Supplementary Note: Mutational analysis of a nanobody interface on a bacterial AMP-binding enzyme C-terminal domain

The site examined here posed a mixed chemical problem. Acidic and basic side chains lay close together, separated by glycines, exposed backbone and a few hydrophobic residues. A binder therefore had to match charges of both signs while finding enough nonpolar surface to bury. The target was the C-terminal domain of a bacterial AMP-binding enzyme, and the binder was a nanobody whose residues were numbered sequentially along the chain.

Target sequence: MIIRGGENLFPTEIENVLLEHPSVAEVAVVGLPDDKWGEIVACFARSEPGKSVDREVLHAYCREHLSPQKTPQVWCQVDTFPLTGSGKIQKFALRDGYLAGKYPKL
Starting nanobody sequence: QVQLQESGGGLVQAGGSLRLSCAASGSISSIYRTTWYRQAPGKQREWVATMYSVGIIFYASSVEGRFTLSRDNAKNTVYLQMNSLKPEDTAVYYCNLEIEDDSYWGQGTQVTVSS

In the starting model, CDR1 and CDR2 covered the target's acidic and glycine-rich surface. Binder Y32 contacted target P33, E39 and R95 and hydrogen-bonded to E39. Binder R33 formed a salt bridge with E39, hydrogen-bonded to the backbone of M1 and contacted I3, which T35 also touched. In CDR2, Y52 hydrogen-bonded to the backbone of I3 and lay against G38 and E39, while V54, I56 and F58 met P33, D35, and G5 with W37, respectively. In CDR3, E100 contacted F92, and D101 hydrogen-bonded to the backbone of K91 and F92. Framework W47 rested on G6.

All structures and outcomes below were computed, and no effect has been verified at the bench. Each mutant was compared with the parent sequence, meaning the best design up to that point; a mutation was carried forward only if its mutant replaced the parent.

Mutant 1. R to Q at position 33, in CDR1, underperformed the parent sequence in silico. The arginine's salt bridge with target E39 and its contacts at M1 and I3 were replaced by a hydrogen bond to R95, in a shifted binding arrangement. Glutamine is polar but uncharged, so loss of the charge pairing with E39 probably contributed. The parent was retained.

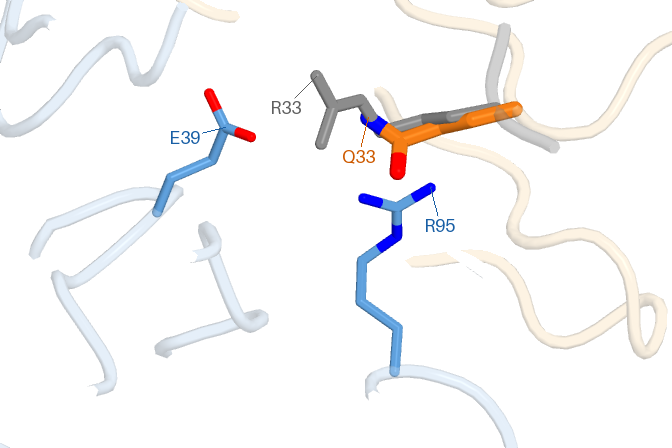
R33Q, with the old binder laid onto the new pose (old side chain gray, new one orange, target residues blue), near target E39 and R95. Here and below, any dashes link polar atoms that lie close in one sampled model; the text goes by what most predictions agree on, which may be fewer bonds.

Mutant 2. Y to D at position 52, in CDR2, was far inferior to the parent by the score. The tyrosine had hydrogen-bonded to the backbone of target I3 and covered G38 and E39; with aspartate, the model offered no dependable placement. The likely cost was the aromatic ring, which a short acidic side chain cannot replace. The parent stayed in place.

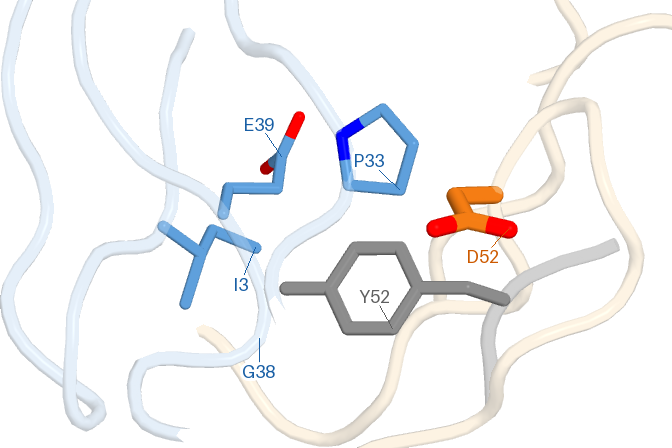
Y52D, shown with target residues I3, P33, G38 and E39.

Mutant 3. T to D at position 35 (CDR1) and D to N at position 101 (CDR3), made together, underperformed the parent by a wide margin in silico. T35 had touched target I3, and D101 had hydrogen-bonded to the backbone of K91 and F92. No trustworthy interface was predicted for the pair. One mutation added a negative charge and the other removed one, and this mutant could not show which did the harm. The parent was unchanged.

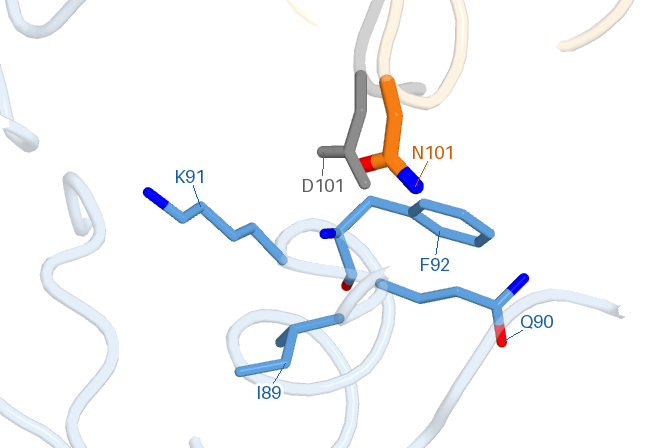
D101N, laid onto the earlier design's pose, with target residues I89, Q90, K91 and F92.

Mutant 4. Y to T at position 52 scored far below the parent. Threonine retains a hydroxyl group but has no ring, and the contacts of Y52 with target I3, G38 and E39 could not be confidently re-established in the model. As with aspartate, the loss of aromatic surface is a plausible cause. The parent was kept.

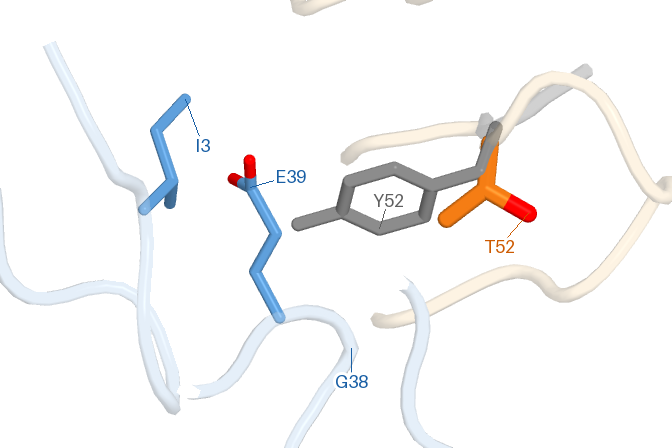
Y52T, laid onto the earlier design's pose, with target residues I3, G38 and E39.

Mutant 5. E to I at position 100 and D to F at position 101, adjacent in CDR3, were together far inferior to the parent by the score. E100 had lain against target F92, and D101 had bonded to the backbone of K91 and F92. The double mutant had no reliable predicted binding mode. Both changes removed negative charge near basic K91 and R95, a probable penalty, though their separate effects remained unresolved. The parent was not replaced.

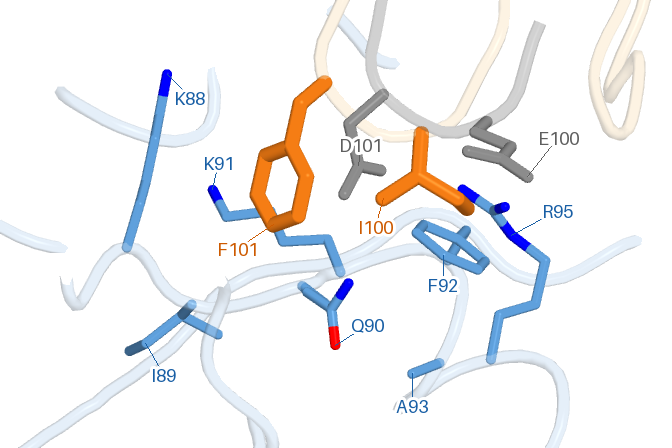
E100I and D101F, laid onto the earlier design's pose, with target residues from K88 to A93 and R95.

Mutant 6. Y to K at position 32, in CDR1, underperformed the parent heavily in silico. The tyrosine had touched target P33, E39 and R95 and hydrogen-bonded to E39. No interface could be assigned with confidence to the lysine version. Lysine gives up the aromatic ring and places a positive charge near R95, which may have been unfavorable despite the proximity of E39. The parent was retained.

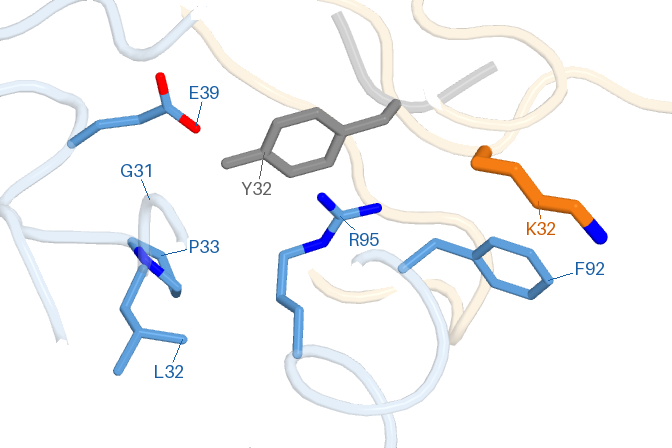
Y32K, with target residues G31, L32, P33, E39, F92 and R95.

Mutant 7. E to I at position 100, now tested alone, was again far inferior to the parent by the score. This single change was enough to leave the model without a credible arrangement, so the earlier double mutant did not need D101F to fail. E100 had contacted target F92, yet hydrophobic isoleucine was no substitute, perhaps because the site's basic residues favor a negative charge. The parent carried on.

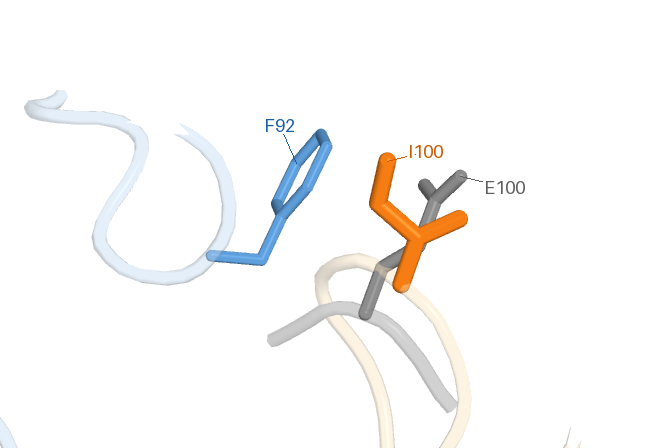
E100I, laid onto the earlier design's pose, with target residue F92.

Mutant 8. Y to S at position 52 fell far short of the parent in silico. Serine is smaller still than threonine, and the tyrosine's contacts with target I3, G38 and E39 were not recovered in any dependable model. The result again fits a need for aromatic bulk here. The parent was unchanged.

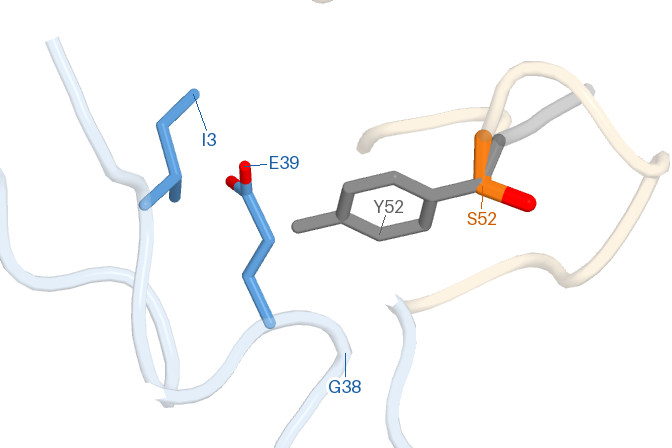
Y52S, laid onto the earlier design's pose, with target residues I3, G38 and E39.

Mutant 9. E to W at position 100 was inferior by a wide margin. A large aromatic residue might have been expected to suit target F92, which E100 contacted, but the model found no convincing placement. Since tryptophan, like isoleucine, lacks the glutamate's charge, that charge may matter more than added nonpolar surface. The parent stayed in place.

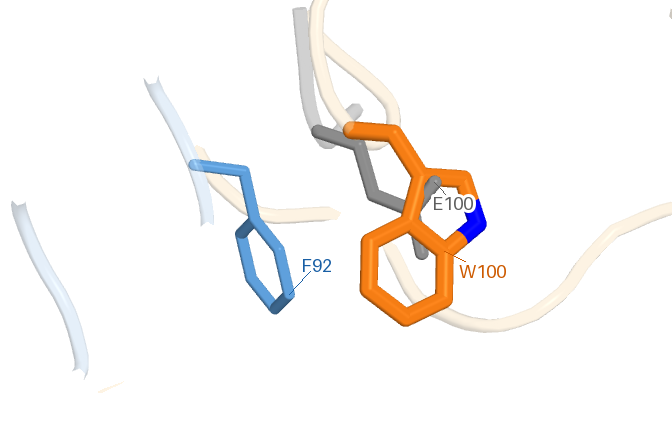
E100W, with target residue F92.

Mutant 10. R to M at position 33 underperformed the parent greatly in silico. Methionine is long but uncharged and nonpolar, so it could not reproduce the arginine's salt bridge with target E39 or its hydrogen bond to the backbone of M1. No well-supported interface was predicted. With glutamine also disfavored, a positive charge appears to be needed opposite E39. The parent was kept.

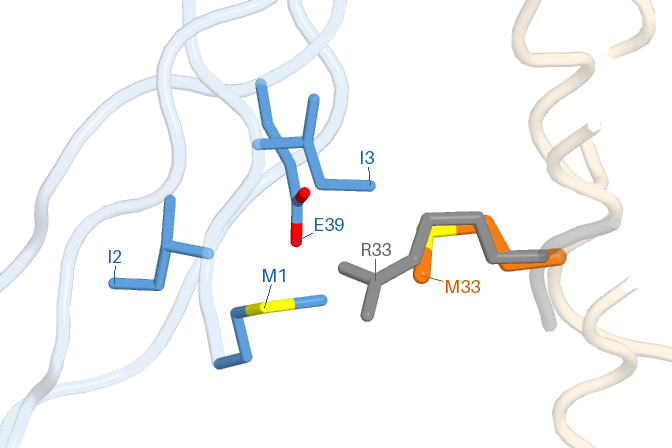
R33M, laid onto the earlier design's pose, with target residues M1, I2, I3 and E39.

Mutant 11. T to K at position 50 and I to V at position 56, both in CDR2, gave a double mutant far inferior to the parent. T50 had made only marginal contact with target I3, while I56 had rested on D35. The combination left the binding mode undefined. A charged lysine near nonpolar I3 is a possible cause, but the pair alone could not settle the matter. The parent was not replaced.

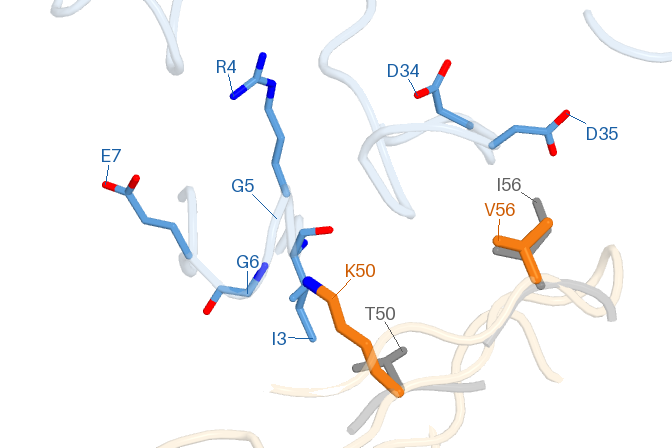
T50K and I56V, laid onto the earlier design's pose, with target residues including I3, G5, G6, D34 and D35.

Mutant 12. I to V at position 56, by itself, performed on a par with the parent in silico. Valine kept the contact with target D35 and added one with G38, without a net benefit. Both side chains are nonpolar and similar in size, which fits the neutral result. It also implicates T50K in the failure of the preceding double mutant. The parent was retained.

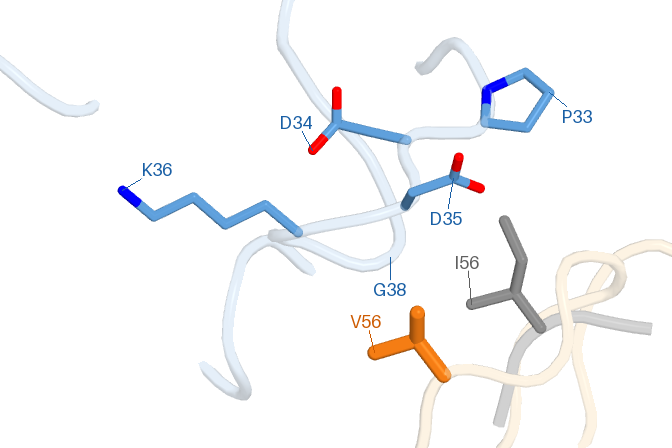
I56V, with target residues P33, D34, D35, K36 and G38.

Mutant 13. D to Y at position 101 was far inferior to the parent by the score. The aspartate's hydrogen bonds to the backbone of target K91 and F92 had no confident counterpart in the tyrosine model. Tyrosine is bulkier and uncharged, and loss of the negative charge beside K91 is a reasonable explanation. The parent was unchanged.

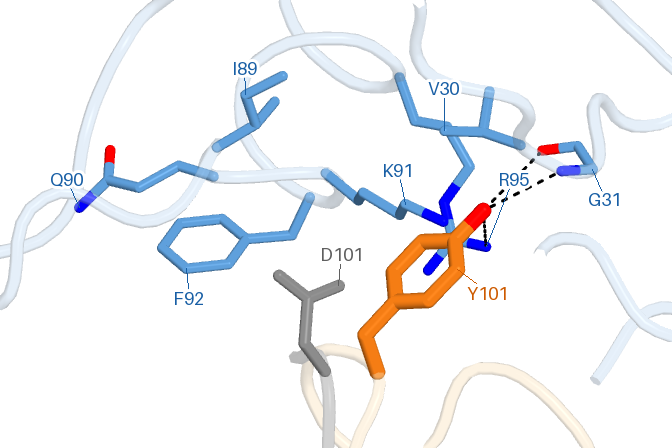
D101Y, with target residues V30, G31, I89, Q90, K91, F92 and R95.

Mutant 14. I to L at position 56 outperformed the parent in silico and became the new parent sequence. Leucine kept the contact with target D35 and reached D34 as well. Elsewhere, Y52 gained a hydrogen bond to E39 and F58 a contact with D35. Leucine matches isoleucine in size and polarity, so its different branching may have allowed a better fit.

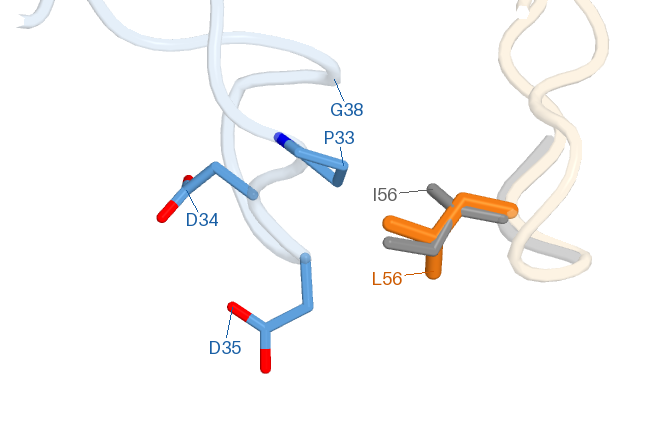
I56L, with target residues P33, D34, D35 and G38.

Mutant 15. Y to N at position 52 and E to I at position 100, introduced into the L56 parent, underperformed it by a wide margin. Y52 had bonded to target E39 and the I3 backbone, and E100 had touched F92; neither set of contacts survived in a reliable model. E100I had already failed alone in the earlier background, so the asparagine's own share could not be determined. The L56 parent was kept.

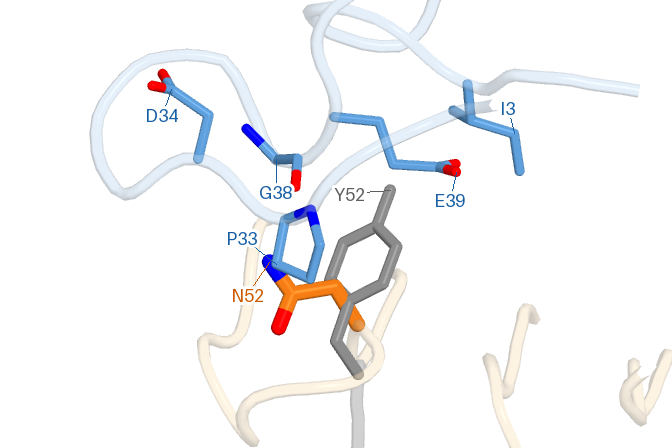
Y52N, laid onto the earlier design's pose, with target residues I3, P33, D34, G38 and E39.

Mutant 16. Y to W at position 32 and V to W at position 54 together were superior to the parent by the score, and both were carried forward. W32 kept contact with target E39 and R95 but lost P33 and the hydrogen bond to E39; W54 still covered P33. R33 gained a contact with E39, while Y52 lost its bond to the I3 backbone and L56 its contact with D35. Larger aromatic surface may have compensated for these losses, but the two tryptophans were not separated.

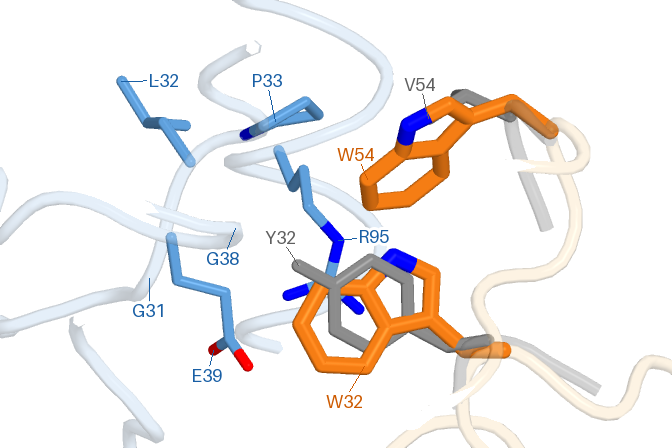
Y32W and V54W, with target residues G31, L32, P33, G38, E39 and R95.

Mutant 17. F to L at position 58, in CDR2, outperformed the parent in silico and replaced it. Locally the contacts weakened: phenylalanine had lain on target K36, W37 and G38, which leucine only grazed. Elsewhere, W32 regained P33, Y52 recovered its hydrogen bond to the I3 backbone and W54 reached G38, although R33 lost a contact with E39. The smaller side chain may have let its neighbors settle, but the local contacts do not themselves explain the gain.

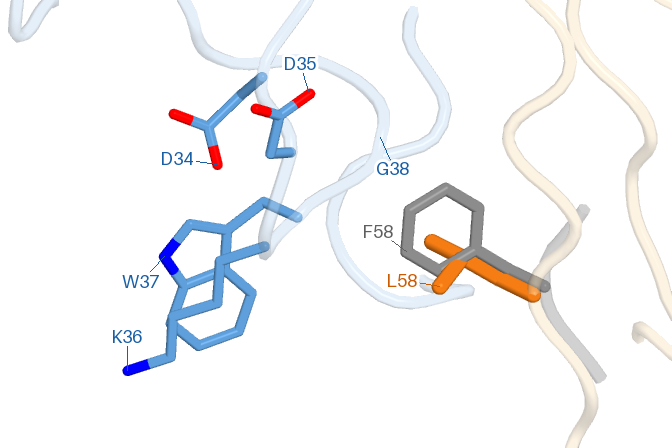
F58L, with target residues D34, D35, K36, W37 and G38.

The best design overall was this last mutant, which combined Y32W, V54W, I56L and F58L and ranked far above the starting nanobody in silico.

Final nanobody sequence: QVQLQESGGGLVQAGGSLRLSCAASGSISSIWRTTWYRQAPGKQREWVATMYSWGLILYASSVEGRFTLSRDNAKNTVYLQMNSLKPEDTAVYYCNLEIEDDSYWGQGTQVTVSS

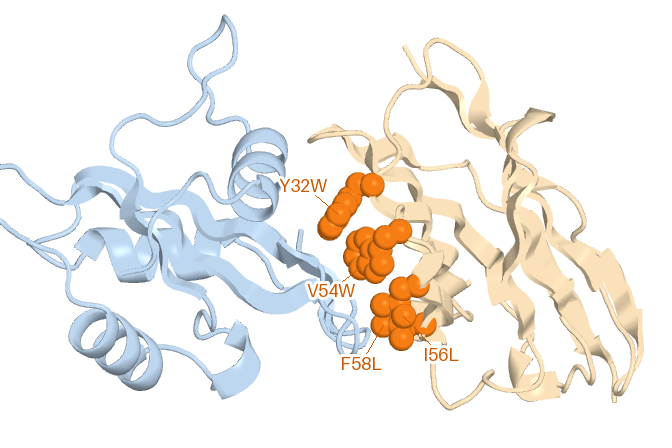
The whole final complex, with the target in pale blue, the binder in pale orange and the side chains that differ from the start as orange spheres.

Taken together, the predictions favor a binder that answers this target's charges in two places and covers its proline and glycine surface between them. Opposite E39, position 33 favored arginine; neutral glutamine and methionine both scored worse. Around K91, F92 and R95, CDR3 favored acidic residues. E100 tolerated neither isoleucine nor tryptophan, and D101 did not tolerate tyrosine; asparagine and phenylalanine at 101 were seen only in failed double mutants.

Position 52 favored tyrosine, which combines a ring with hydrogen bonding to E39 and the I3 backbone. Aspartate, threonine and serine each failed there, and asparagine failed alongside E100I. At positions 32 and 54, tryptophan was favored as a pair against P33, G38, E39 and R95, with individual contributions unknown; lysine at 32 was strongly disfavored. Position 56 favored a nonpolar side chain near D34 and D35, with leucine ahead of isoleucine and valine. Position 58 favored leucine over phenylalanine, for reasons the contacts leave open.

The changes to avoid, on these predictions, are removing charge at 33, 100 or 101, shrinking Y52, and placing lysine at 32 or, by inference, at 50. Aspartate at 35 remains doubtful, as it was never tested alone.